Researcher: The target is bL9, a protein of the large subunit of the bacterial ribosome.

Its sequence is MKIILRQNVEKLGAPGKIIEVKDGYARNFLLPKGWAYLATKSNIELLDAEKKRKREVEIKAKEDLKTLAEKINEISCTVTVRAGEKEKIFGSVTKEEIIAALDQEHGIKLDKKLIVLSEPIKKLGVYKIPLKLNLETESNLKLWVVKE

The starting design, a 63-residue helical minibinder, is SPLAGLSKEEILQIMARLIIRLAEARERRLRRAGRLSPAEIRRRHREFIRRGIREADRAVAAL

Computed backbone of the complex, before any changes:
């Protein structure tokens, strides 16, 4: 009996995989549990259409992220802080403040986990802040830290 | 140019240090003159820095 997996099933495979199994195993276990459905011609066609739609969505998302990376590479972002002697700031600039500045100045909303910042910024200046937007897409934000 | 051999990033760092130092010196002069409120001095300081940032970004982009 040919079936399509609905979920990951150990030793059988991942969701969307078409496999052949013994009829009893399908009828008495996989199908009643809802872990699989019959691999009819109609169901295979629906599966293929769904795979195509998911691929199109993924391609669009990758393109949008690349466009965002290019925009980030071209802009400047500003954080104003109180500062003391020798350009040292009172407190520090963290990922949260960088994200807030991106949103406020450019309308760009990002998760702070995407920002590469090993230590909070403690001095005035200009900084090149790496962003890892995903595994394949990186950009650099020009960040000005200036005195109020 | 006299900046031959420097990357765009190195040039921007030099300009940023200059802008910050000039802004601090200007702020000190305004405070010593005693003619402006602290709030007005802060407003002029922000404007000076914003102008400097725009000019630095334009200058580096033209390289």

Which site are we looking at?

Modeller: A patch of strands and loops that includes the target's Ser76 and Thr78, Leu124 to Val126, and the chain's end from Lys142 onward. All structures and binding outcomes here are computed, not measured.

Researcher: With the start as the working design, which binds more strongly, that or the Gln13 to Leu mutant?

Modeller: The working design, by prediction. The substitution removes an amide from the binder's first helix, but neither sequence docks convincingly, so contacts cannot say why.

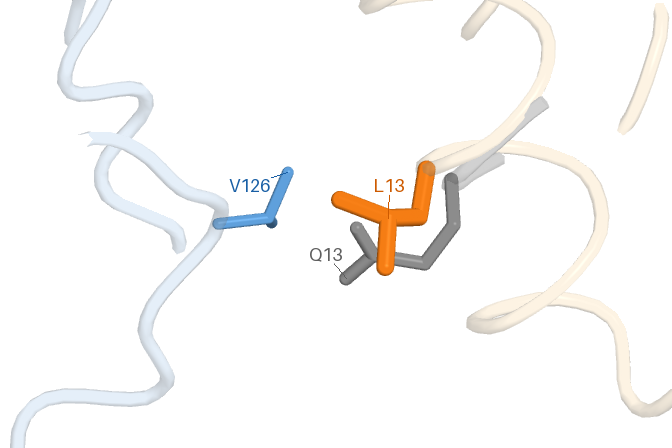
Gln13 to Leu near target Val126, with the old binder overlaid on the new pose; old side chains are gray, new ones orange and target residues blue. Here and below, any dashes link polar atoms that lie close in one sampled model; the text counts only contacts that most of the models share.

Researcher: Does Ile19 to Val bring stronger binding?

Modeller: No, predicted binding weakens. This first-helix side chain gets smaller, and the pose stays uncertain.

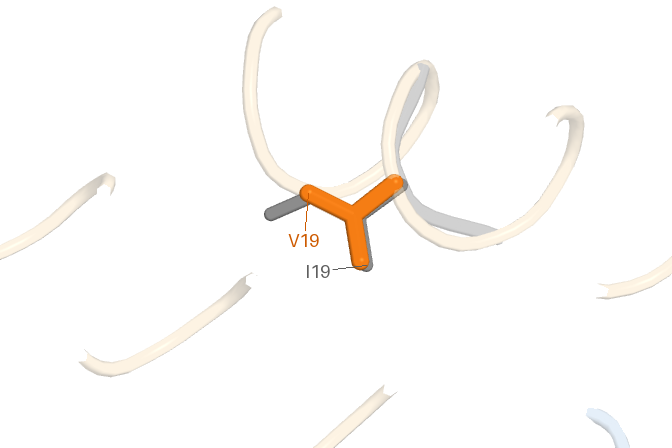
Ile19 to Val, overlaid on the new pose, with no target residue near enough to draw.

Researcher: Does Ile53 to Tyr, in the second helix, strengthen or weaken the complex?

Modeller: It weakens the modelled complex. Again there is no reliable pose to interpret.

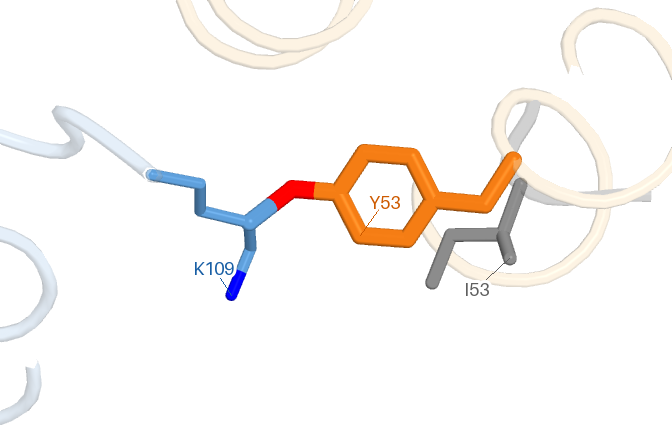
Ile53 to Tyr, overlaid on the new pose, with target Lys109.

Researcher: Does a mutant with Ile20 to Tyr and Asp57 to Phe lose or gain affinity?

Modeller: It is expected to lose affinity. With a new ring on each helix it still finds no settled position, and neither substitution can be singled out.

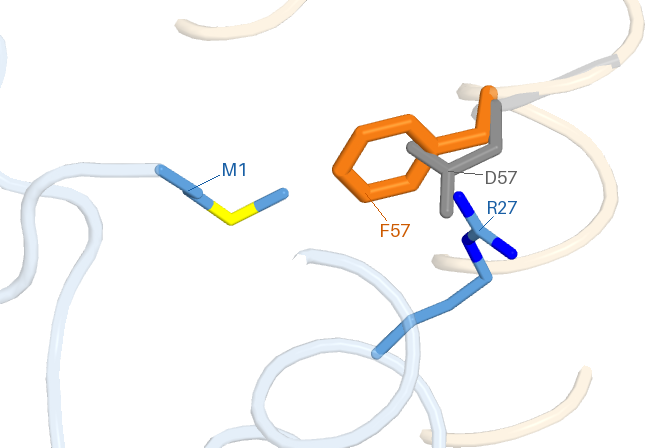
Asp57 to Phe, overlaid on the new pose, with target Met1 and Arg27.

Researcher: How does Gln13 to Ile with Ile20 to Leu rank against the working design?

Modeller: The working design is predicted to bind more strongly, so we keep the starting sequence. Both hydrophobic replacements of Gln13 have now appeared in poorer mutants, though the docking is too doubtful to give a reason.

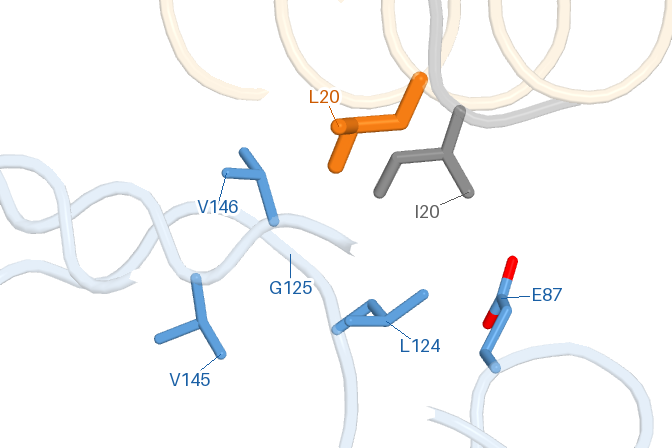
Ile20 to Leu with target Glu87, Leu124 and Val146.

Researcher: Does Met15 to Tyr improve binding?

Modeller: Yes, stronger binding is predicted, and this becomes the working design. A credible pose emerges, with the first-helix Tyr15 just grazing the target's Trp144. So light a touch hardly explains the gain; the ring may instead help the binder settle into one orientation.

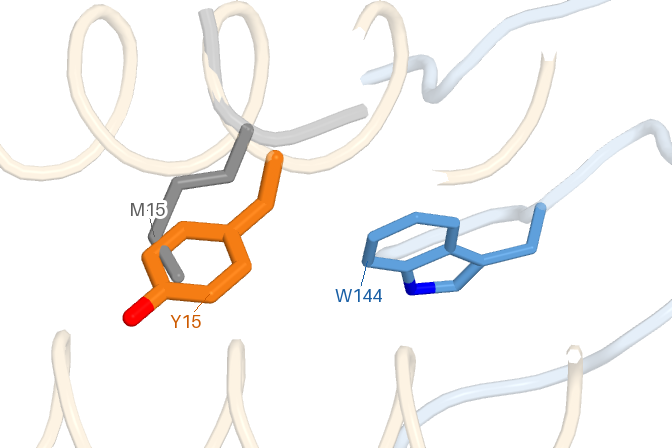
Met15 to Tyr beside target Trp144.

Researcher: What does His45 to Lys do to the complex?

Modeller: It weakens it greatly in the prediction. His45, on the second helix, hydrogen-bonds to the backbone of the target's Lys147, and the mutant has no dependable pose. A long, flexible lysine probably cannot reproduce the ring's bonding geometry.

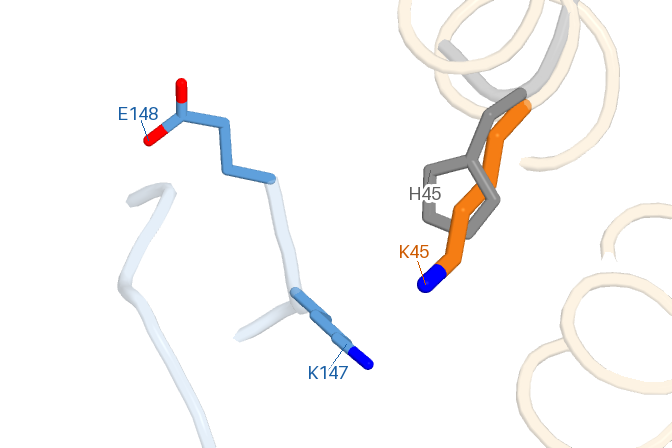
His45 to Lys, overlaid on the earlier pose, with target Lys147 and Glu148.

Researcher: Is affinity lost or gained with Leu12 to Ser?

Modeller: Much is lost, as computed. Leu12, on the first helix, rests against the target's Lys142, and with serine the docking becomes uncertain. This design seems to rely on that nonpolar contact.

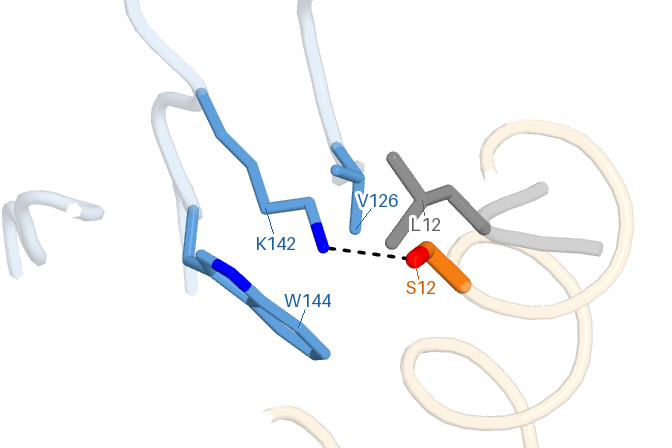
Leu12 to Ser with target Val126, Lys142 and Trp144.

Researcher: Which is stronger, Ile20 to Tyr alone or the working design?

Modeller: The working design, by a wide predicted margin. Ile20 lies against the target's Glu87 and Leu124, while tyrosine leaves no clear pose. Its rigid ring may be too bulky there.

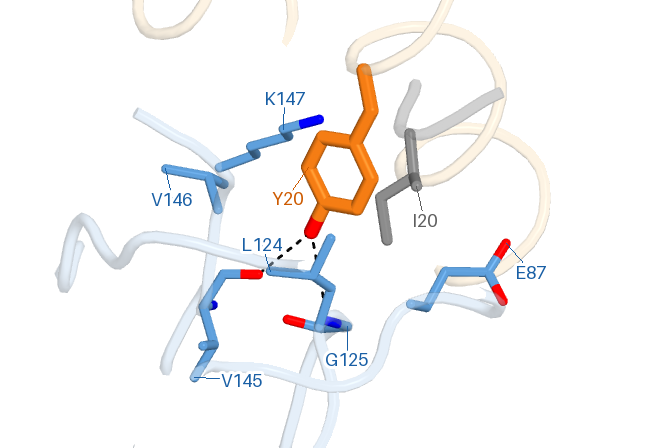
Ile20 to Tyr with target Glu87, Leu124 and Val146.

Researcher: Does combining Leu12 to Ser, Ala16 to Phe and Ile20 to Met give stronger binding?

Modeller: Yes, far stronger in the prediction, and all three enter the working design. Ala16 meets the target's Gly125, Val126 and Trp144; Phe16 covers these and reaches Leu124. Ser12 hydrogen-bonds to Lys142, and Met20 leaves Glu87 and Leu124 for Val146. The binder's Asp57 now lies against Trp144 and hydrogen-bonds to it, while His45 loses its backbone bond.

Serine was harmful alone, so its effect depends on context. Perhaps the phenyl ring supplies enough hydrophobic burial to make Leu12 dispensable, but no mutant isolates it.

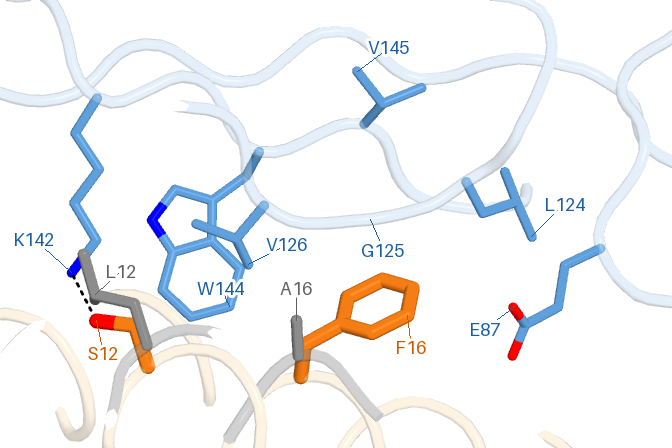
Ala16 to Phe and Leu12 to Ser with target Leu124, Val126, Lys142 and Trp144.

Researcher: Does Glu24 to Asp strengthen or weaken the complex?

Modeller: Neither, as modelled, so Glu24 stays. It has no lasting target contact from its place on the first helix, and aspartate only brushes the target's Lys147.

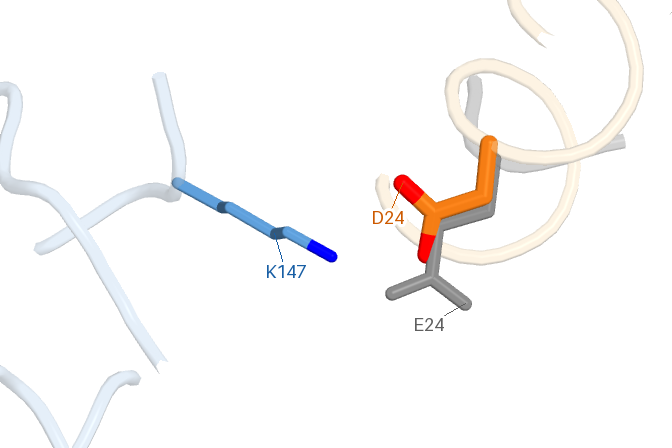
Glu24 to Asp near target Lys147.

Researcher: Does Glu9 to Asp with Arg50 to His lose or gain affinity?

Modeller: No real change is predicted, and neither is kept. Either acid at this first-helix position forms a salt bridge with the target's Lys128. On the second helix, His50 touches Thr78 where arginine has no steady partner, without evident benefit.

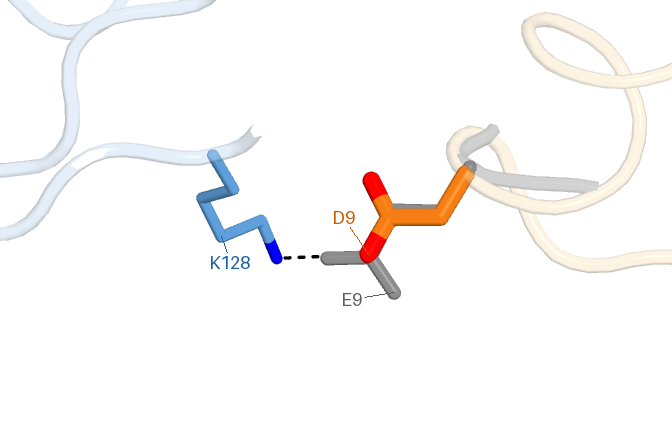
Glu9 to Asp with target Lys128.

Researcher: How does that pair plus Gln13 to Asn rank against the working design?

Modeller: They look equivalent in the prediction, so the working design stands. The Lys128 and Thr78 contacts recur. Gln13 hydrogen-bonds to the backbone of the target's Val126, which the shorter asparagine scarcely reaches, suggesting that bond is expendable.

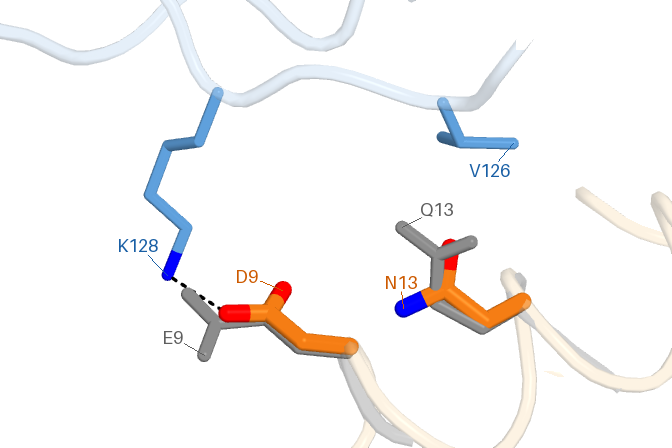
Glu9 to Asp and Gln13 to Asn with target Val126 and Lys128.

Researcher: Does Glu9 to Asp by itself bind more strongly?

Modeller: No, computed binding about matches the working design, which retains Glu9. Aspartate keeps the salt bridge and also nestles against Lys128, so the acid's length seems unimportant.

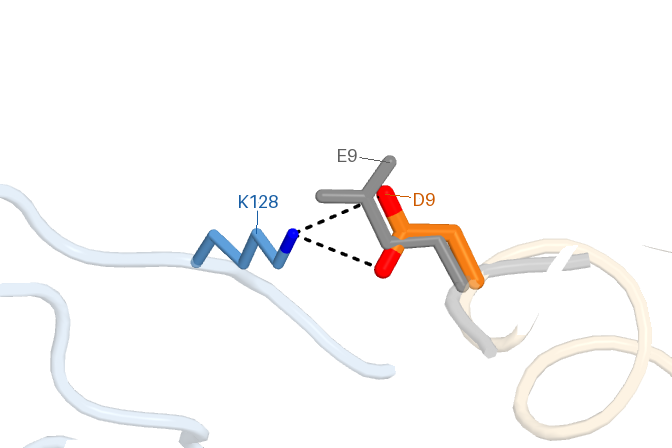
Glu9 to Asp alone with target Lys128.

Researcher: Does Gln13 to Asn with Ile49 to Trp strengthen or weaken the complex?

Modeller: It strengthens the modelled complex, and both join the working design. Asn13 again gives up the Val126 bond. Trp49, on the second helix, contacts the target's Val146 as isoleucine does, but offers a broader surface. His45 regains its bond to the Lys147 backbone, Met20 shifts from Val146 to Glu87, and the binder's Ile19 leaves Trp144. Since Asn13 appeared in a neutral mutant, tryptophan is the likelier cause, though it is untested alone.

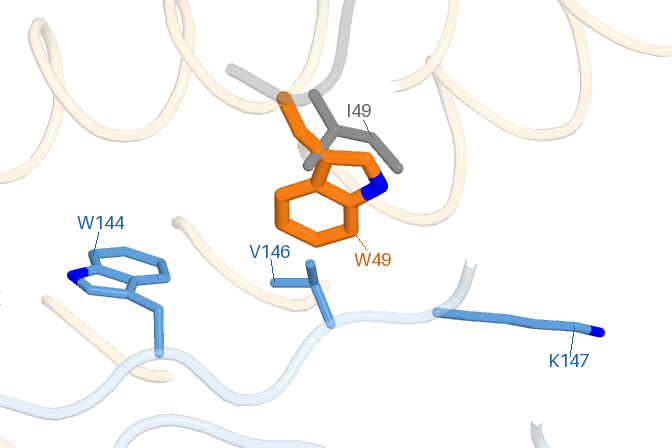
Ile49 to Trp with target Trp144, Val146 and Lys147.

Researcher: Is affinity lost or gained with Ile53 to Thr, Ala56 to Arg and Val60 to Leu?

Modeller: A large loss is predicted, with no trustworthy pose. Along the second helix, Ile53 sits on the target's Thr78 and Trp144, Ala56 sits on Trp144, and Val60 skims Lys142. Threonine offers less nonpolar surface and arginine may crowd Trp144, but the three effects cannot be separated.

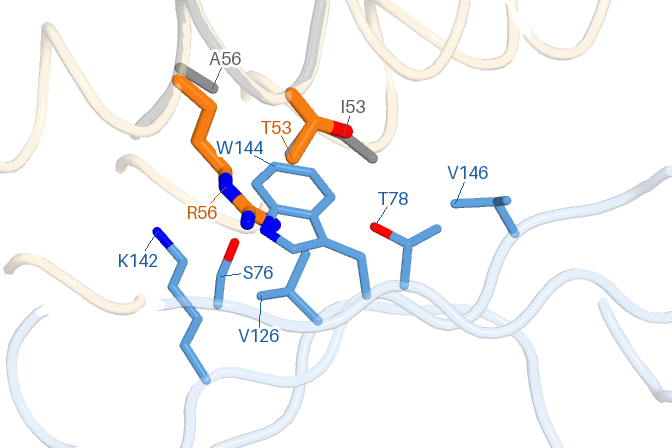
Ile53 to Thr and Ala56 to Arg, overlaid on the earlier pose, with target Thr78, Lys142 and Trp144.

Researcher: Which design is best overall?

Modeller: The one carrying Ser12, Asn13, Tyr15, Phe16, Met20 and Trp49. It has a confident modelled interface and is predicted to bind far more strongly than the start.

Its sequence is SPLAGLSKEEISNIYFRLIMRLAEARERRLRRAGRLSPAEIRRRHREFWRRGIREADRAVAAL

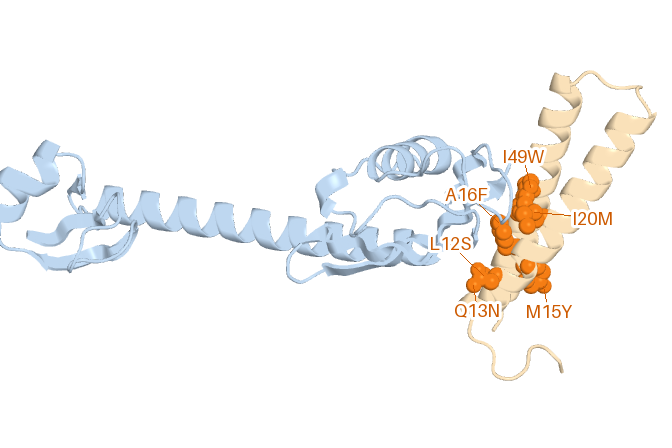
The final complex, with the target pale blue, the binder pale orange and side chains that differ from the start as orange spheres.

Researcher: What does this target want from a binder?

Modeller: The predictions favor nonpolar cover around the target's Trp144: aromatic Phe16, which also spans Leu124 to Val126, aliphatic Ile53 and small Ala56. Beside these, they favor a broad Trp49 on Val146, a flexible Met20 against Glu87, and Tyr15. Polar groups flank this core. His45 bonds to the Lys147 backbone, Ser12 bonds to Lys142, and Asp57 hydrogen-bonds to Ser76 and Trp144 while forming a salt bridge with Lys142.

They disfavor lysine at binder position 45, tyrosine at 20, serine at 12 without its accompanying substitutions, and the combined Thr53, Arg56 and Leu60. Shortening the acids at 9 and 24 makes little predicted difference.